Biochemist: The target is the bacterial large ribosomal subunit protein uL22: MEARAYLRNARIAPRKVQIVLDLIRNKPVDIALATLELTPKAASPMVAKLLKSAMANAENNHNMNKDDLYVSECFVCPGPIMKRVMPRAQGRAFRILKRTSHITLVVKEKE

The starting minibinder is: QLEELRETIQDMIEIAQKIIKLYREDEDDDDDDDDDEGEKKLVQRIYRTFAKILRRRIRRFLQ

Predicted starting complex, target first:
């Protein structure tokens, strides 16, 4: 009935992903892909690749028609925070926090 | 039949407005000239992309 695709540990902050996901929620996949191509945000290529994976899963595993698919659910969860510390040799130590994301896309056939 | 096309057009308008809004917010941060040409090129790109989708949808509908 539905097909899913997941991207874990994406090197992008969840808020940056959420902005892009809000554009494609509940949209047909052809419109969603076009929207991602038109949106100049760092998350756009990642989400587009993930959406293509969800579409391929729908076609290959469930024999769904790509022309009838829409994004029924999409969400992002925080992934691990990666911590880096700059060496003291540069005067002082910093912590650099790099956020990651777990992204889920779900596609269904309309009707 | 016509309702599906109407819904598609409404989605495209809504999305186009959101993309343009995001573009305008980035310009405010960059100290770039507020150049109408950049936004016009984005609008033209949106139009061309969505026109292709609409033509495909209309062709499918007429079959």
């Amino acid at each position: 009935m539905e097909a899913r695709a997941y991207l874990r540990n994406a090197r992008i902050a969840p808020r940056k992903v959420q902005i892009v996901l809000d554009l494609i929620r509940n949209k047909p996949v052809d419109i969603a892909l076009a929207t991602l191509e038109l949106t100049p945000k760092a998350a756009s290529p990642m989400v587009a690749k993930l959406l293509k994976s969800a579409m391929a899963n729908a076609e290959n595993n469930h024999n769904m028609n790509k022309d009838d698919l829409y994004v029924s659910e999409c969400f992002v969860c925080p992934g691990p925070i990666m911590k880096r510390v700059m060496p003291r040799a540069q005067g002082r130590a910093f912590r650099i926090l790099k956020r990651t994301s777990h992204i889920t896309l779900v596609v269904k056939e309309k009707e | 039949q016509l309702e599906e096309l109407r819904e598609t057009i409404q989605d495209m308008i809504e999305i186009a407005q959101k993309i343009i809004k995001l573009y305008r917010e980035d310009e405010d941060d960059d100290d770039d000239d507020d150049d109408d040409e950049g936004e016009k090129k984005l609008v033209q790109r949106i139009y061309r992309t969505f026109a292709k989708i609409l033509r495909r949808r209309i062709r499918r509908f007429l079959q």

Structural biologist: Every structure and binding effect here is a computational prediction, not a measurement.

Biochemist: Imagine the starting binder with Thr49Trp+Phe50Asp+Arg57Lys. How does its affinity compare?

Structural biologist: It is predicted to be far lower, with no reliable placement on the target. Originally, Thr49 and Phe50 in the binder's second helix rest against the target's Leu38, while Arg57 forms a salt bridge with its Asp30. Putting bulk and charge beside that hydrophobic leucine could be costly, but the swaps cannot be separated.

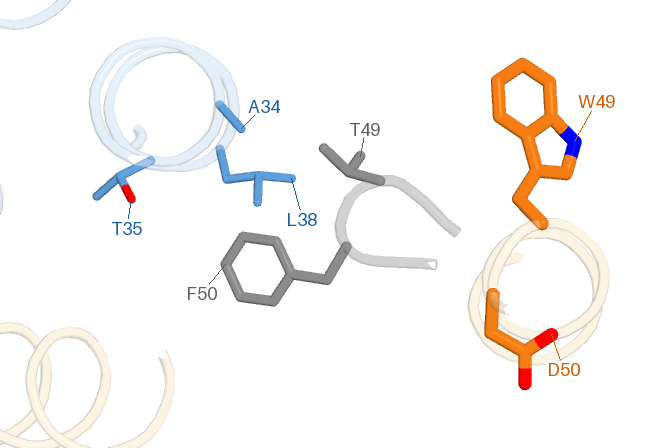
Thr49Trp+Phe50Asp laid onto the earlier pose near target Ala34, Thr35 and Leu38, with old side chains gray, new ones orange and target residues blue. In every panel, a dashed line is a polar contact in that particular model; the description keeps to bonds found in a majority of the models.

Biochemist: Ile15Leu+Thr49Val would impair recognition of the target. True?

Structural biologist: No, predicted recognition improves. Leu15, in the first helix, keeps contact with the target's Lys27 and Thr35 and also reaches its Leu23. Val49 trades a hydroxyl for a methyl, plausibly suiting nonpolar target Ala34 and Leu38. Although the binder's Asp11 loses its salt bridge to Lys27, this becomes the best design so far.

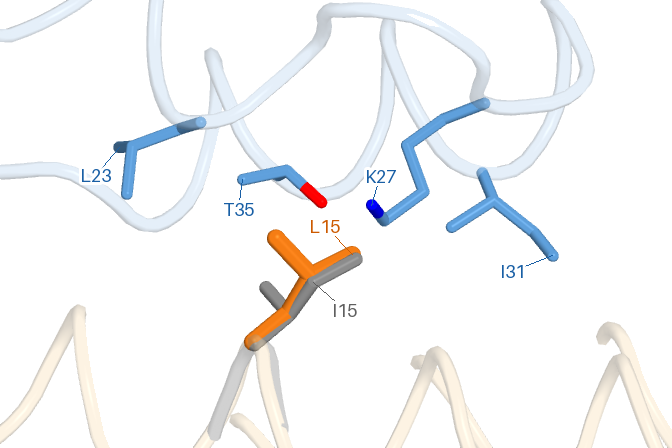
Ile15Leu beside target Leu23, Lys27, Ile31 and Thr35.

Biochemist: Against that design, is Tyr23Ser+Val49Phe+Arg57His tighter or looser?

Structural biologist: Looser, by prediction. Ser23 hardly reaches target Pro40, where the tyrosine rested, and His57 offers target Asp30 a hydrogen bond in place of a salt bridge. Phe49 adds contact with target Glu37, so touching more residues does not guarantee a gain.

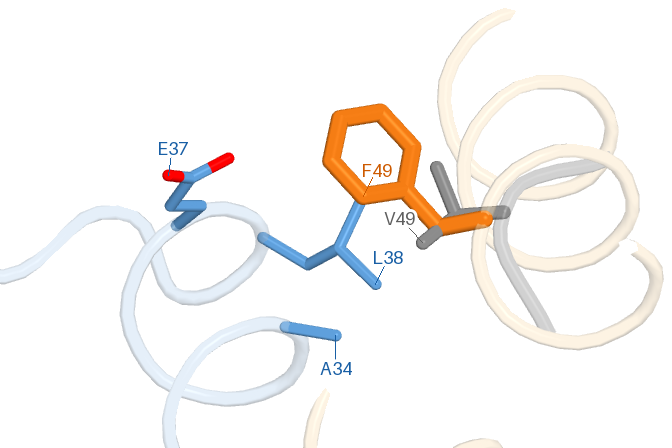
Val49Phe beside target Ala34, Glu37 and Leu38.

Biochemist: Does Leu15Val+Leu42Phe+Arg60Met favour or disfavour binding?

Structural biologist: It disfavours binding in the model. The shorter Val15 no longer reaches target Leu23, which may explain the decline. Binder positions 42 and 60 only graze the target before and after, though methionine also removes a positive charge near its Asp67.

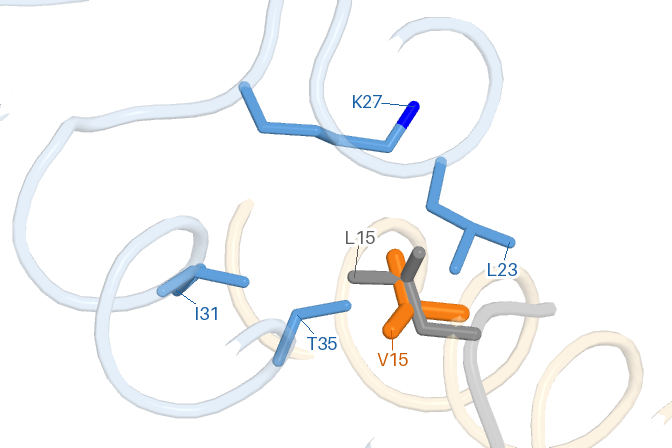
Leu15Val beside target Leu23, Lys27, Ile31 and Thr35.

Biochemist: After Asp11Ile+Phe61Met, does the binder hold on more or less avidly?

Structural biologist: More avidly, the prediction suggests, and both swaps carry forward. Asp11 was touching target Lys27 without pairing with its charge. Ile11 keeps that contact and adds target Ile31, a natural hydrophobic partner. Position 61 has no lasting contact either way, while the binder's Arg60 gains a salt bridge to target Asp67.

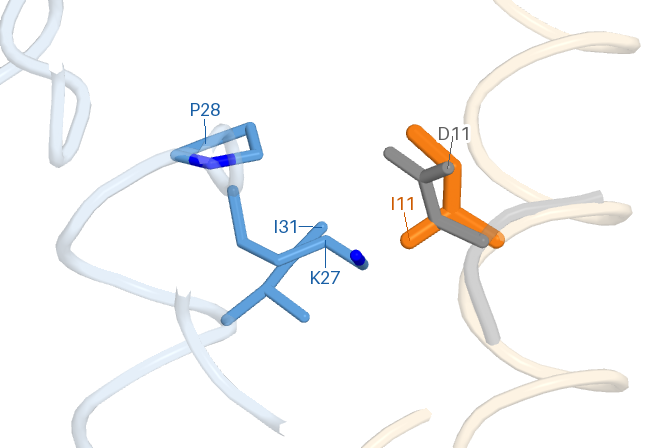
Asp11Ile beside target Lys27, Pro28 and Ile31.

Biochemist: Tell me plainly whether Lys18Ile+Tyr23Trp+Val49Ala helps or harms.

Structural biologist: It greatly harms predicted binding, and no dependable pose emerges. In the best design so far, Lys18, Tyr23 and Val49 lie against the target's Leu23, Pro40 and Leu38, respectively. Alanine may be too small to cover Leu38, but either other swap could contribute.

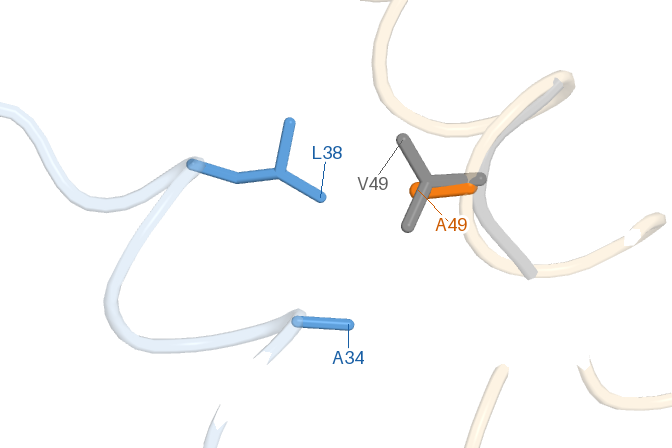
Val49Ala beside target Ala34 and Leu38.

Biochemist: Suppose the best design so far takes Arg57Ala+Arg60Lys. What happens to affinity?

Structural biologist: Computed affinity falls sharply, and the binder's placement becomes uncertain. These arginines pair with target Asp30 and Asp67. Alanine cannot form a salt bridge, and lysine has less reach and fewer hydrogen-bond donors. Removing a positive charge near target Lys110 evidently does not compensate.

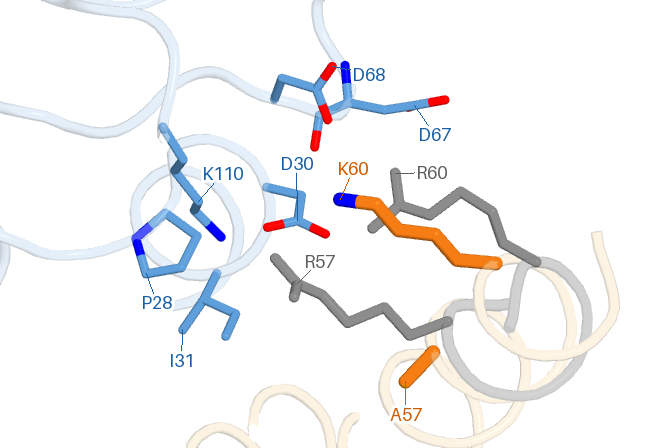
Arg57Ala+Arg60Lys laid onto the earlier pose near target Asp30, Asp67 and Lys110.

Biochemist: True or false: Ile19Tyr+Leu22Ile would impair recognition?

Structural biologist: True, severely so in the prediction, which finds no convincing arrangement. The binder's Ile19 normally nestles against target Thr35 and Leu38, and its Leu22 against target Ile19, Leu23 and Lys41. A large tyrosine might crowd the space between the proteins, though this step alone cannot establish that.

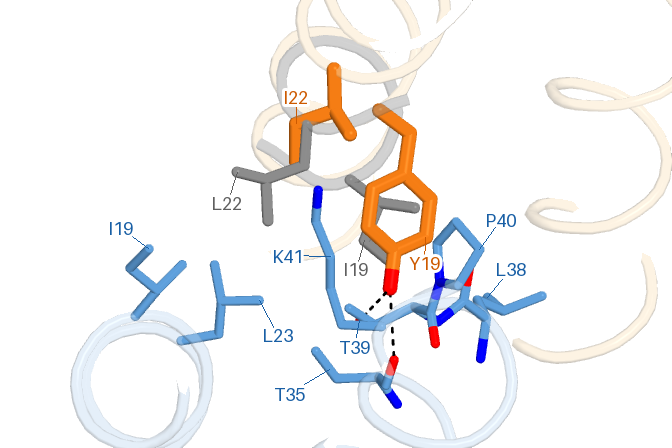
Ile19Tyr+Leu22Ile beside target Ile19, Leu23, Thr35, Leu38 and Lys41.

Biochemist: Does Glu27Asn+Asp33Gly+Ile53Val make a tighter or a looser binder?

Structural biologist: A tighter one is expected, and it becomes the best design so far. Val53 keeps contact with target Asp30 but lets go of Ile31. The binder's Val49 gains target Glu37, while its Met12 and Tyr23 lose target Ile31 and Pro40. The other swaps remove negative charges without engaging the target. These contacts do not readily explain the improvement.

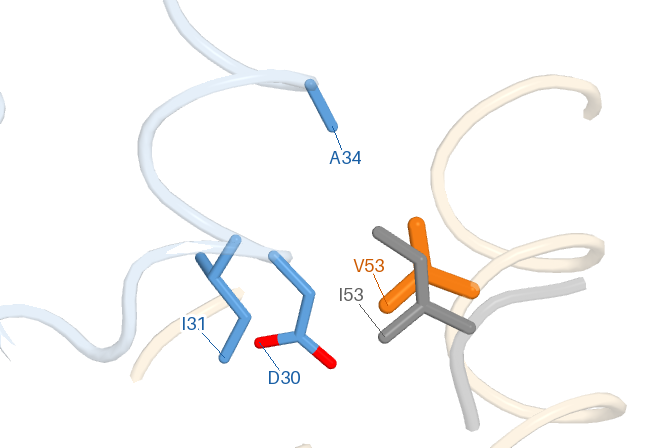
Ile53Val beside target Asp30, Ile31 and Ala34.

Biochemist: Comment on whether Asp26Ser+Phe50Ile favours binding.

Structural biologist: It strongly disfavours predicted binding. Ser26 gives up the salt bridge to target Lys41, and Ile50 loses the ring's contacts with target Ala34 and Leu38. The binder's Val49 and Val53 also lose contacts, suggesting that this stretch of helix sits less snugly.

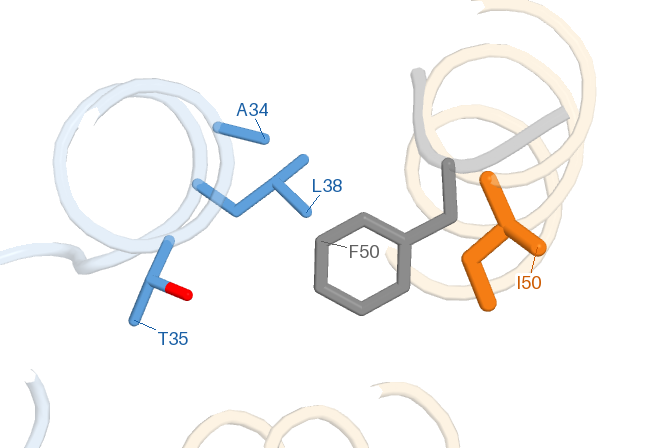
Phe50Ile beside target Ala34, Thr35 and Leu38.

Biochemist: With Asp26Glu+Asp29Gly, is binding more avid or less?

Structural biologist: Apparently neither; modelled binding looks about the same, so the swaps are not kept. Glutamate preserves the salt bridge to target Lys41, whose flexible side chain can presumably accommodate either acid. Position 29, in the binder's loop, makes no stable target contact.

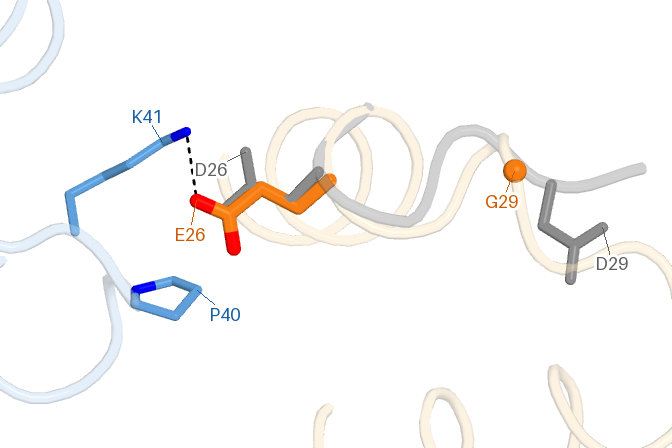
Asp26Glu+Asp29Gly, shown with target Pro40 and Lys41.

Biochemist: Does Ile11Val+Phe50Leu help or harm?

Structural biologist: It does substantial harm to computed binding. Val11 loses target Ile31, although the binder's Met12 picks it up. Leu50 keeps target Leu38 but loses Ala34. Both replacements are hydrophobic, so size and shape probably matter here too.

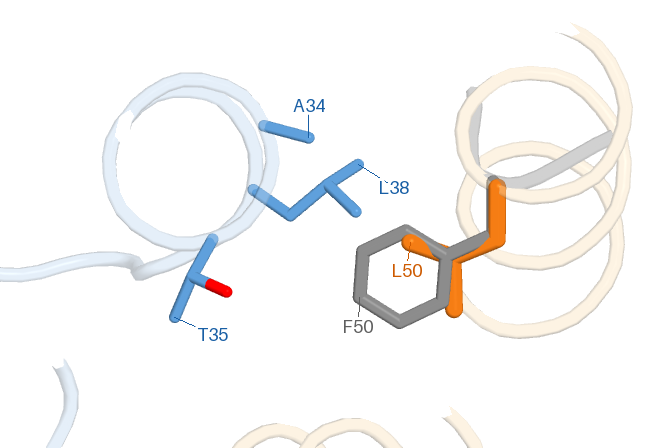
Phe50Leu beside target Ala34, Thr35 and Leu38.

Biochemist: Picture a version with Arg45Glu+Arg60Pro. How does its affinity compare?

Structural biologist: It is predicted to be lower. Arg45 engages target Glu37 through a salt bridge and a backbone hydrogen bond. Glu45 still touches target Leu38, but brings a like charge up to Glu37. Pro60 abandons the bridge to target Asp67 and may disturb the end of its own helix.

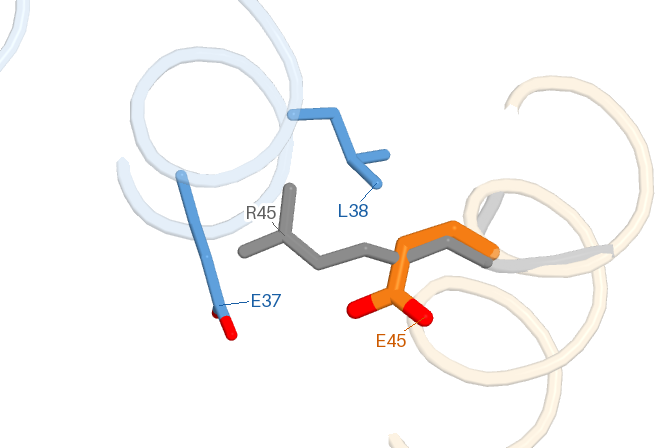
Arg45Glu beside target Glu37 and Leu38.

Biochemist: Leu22Ile+Asp28Ala would impair recognition. Is that so?

Structural biologist: No, predicted recognition stays steady, and the best design so far stands. Ile22 keeps target Leu23 while losing target Ile19 and Lys41, and loop position 28 has no regular partner. This tolerance points toward the tyrosine as the main problem in Ile19Tyr+Leu22Ile.

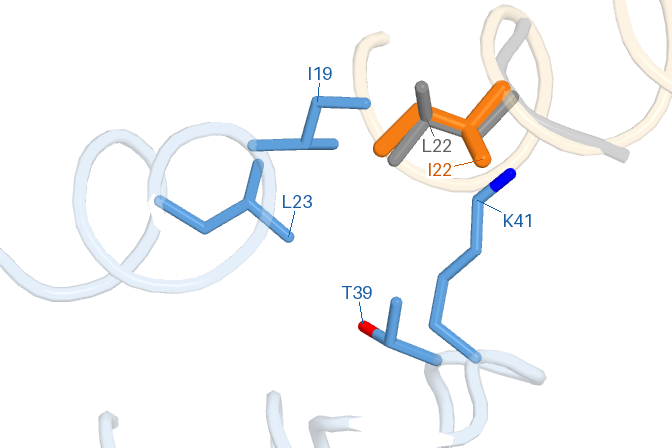
Leu22Ile beside target Ile19, Leu23, Thr39 and Lys41.

Biochemist: Is the Thr8Ile+Lys18Gln+Asp26Glu variant tighter or looser?

Structural biologist: Neither; computed affinity roughly matches, and nothing carries forward. Ile8 settles against target Ile31, which threonine only brushed. Gln18 still touches target Leu23, suggesting that contact needs no charge, and Glu26 still pairs with target Lys41. The binder's Arg60 also gains a bridge to target Asp30, yet the additions bring no clear benefit.

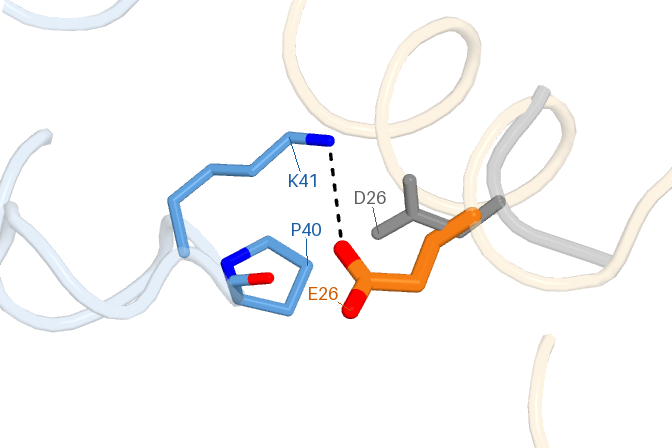
Asp26Glu beside target Pro40 and Lys41.

Biochemist: Is Phe50Trp+Arg57Gln favourable or unfavourable for binding?

Structural biologist: Very unfavourable, according to the model. Trp50 still touches target Ala34 and Leu38, but neutral Gln57 loses target Asp30, as does the binder's Val53. The larger ring may nudge the helix away, or the missing salt bridge may dominate.

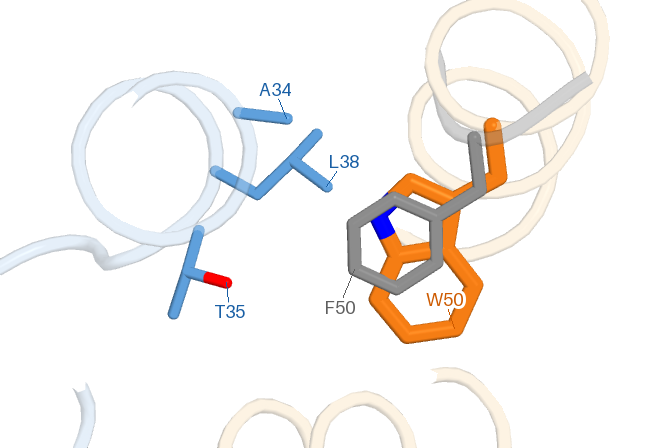
Phe50Trp beside target Ala34, Thr35 and Leu38.

Biochemist: After Lys21Gln+Leu22Ile+Glu37Arg, does it bind more or less avidly?

Structural biologist: Predicted binding seems unchanged, so these swaps are left behind. Ile22 holds target Leu23 and Lys41 while losing target Ile19. Binder positions 21 and 37 have no persistent target contacts, which probably explains why their charges matter little.

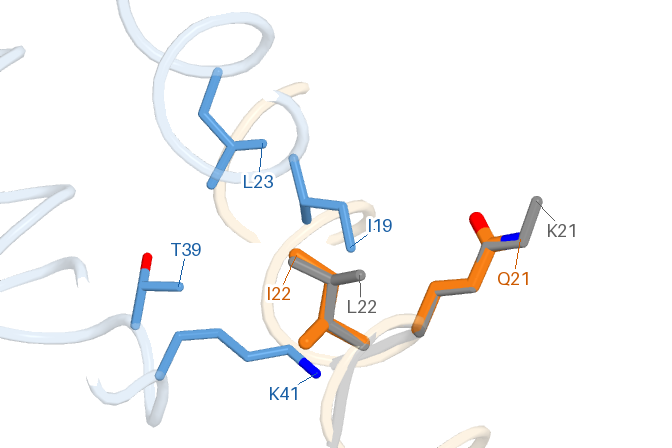
Leu22Ile+Lys21Gln, shown with target Ile19, Leu23, Thr39 and Lys41.

Biochemist: Which design is best overall?

Structural biologist: The one carrying Asp11Ile+Ile15Leu+Glu27Asn+Asp33Gly+Thr49Val+Ile53Val+Phe61Met. It is predicted to bind far better than the start, with a confidently modelled interface. Its sequence is: QLEELRETIQIMIELAQKIIKLYREDNDDDDDGDDDEGEKKLVQRIYRVFAKVLRRRIRRMLQ

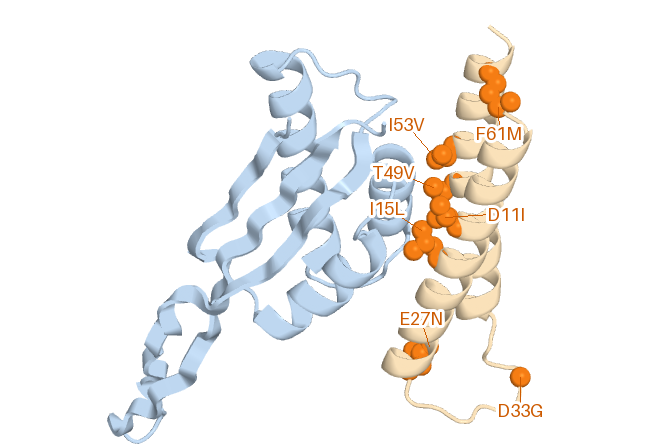
The whole final complex, with the target pale blue, the binder pale orange and side chains that differ from the start as orange spheres.

Biochemist: So what does this target want from a binder?

Structural biologist: The predictions favour a well-fitted hydrophobic centre flanked by salt bridges, though every step combines swaps, so individual preferences are inferences. On the binder's first helix, Ile11 and Leu15 cover target Ile31, Lys27 and Leu23, with isoleucine or leucine at 22. The binder's Ile19, Ile46, Val49 and Phe50 surround target Leu38. Position 49 seems to want a medium-sized nonpolar side chain, and 50 specifically phenylalanine, since every variant replacing it fares far worse.

Around that centre, the predictions favour either acid at binder position 26 for target Lys41, and arginines at 45, 57 and 60 for target Glu37, Asp30 and Asp67. They argue against replacing those arginines, shortening positions 11 and 15, or putting large rings at 19 and 49.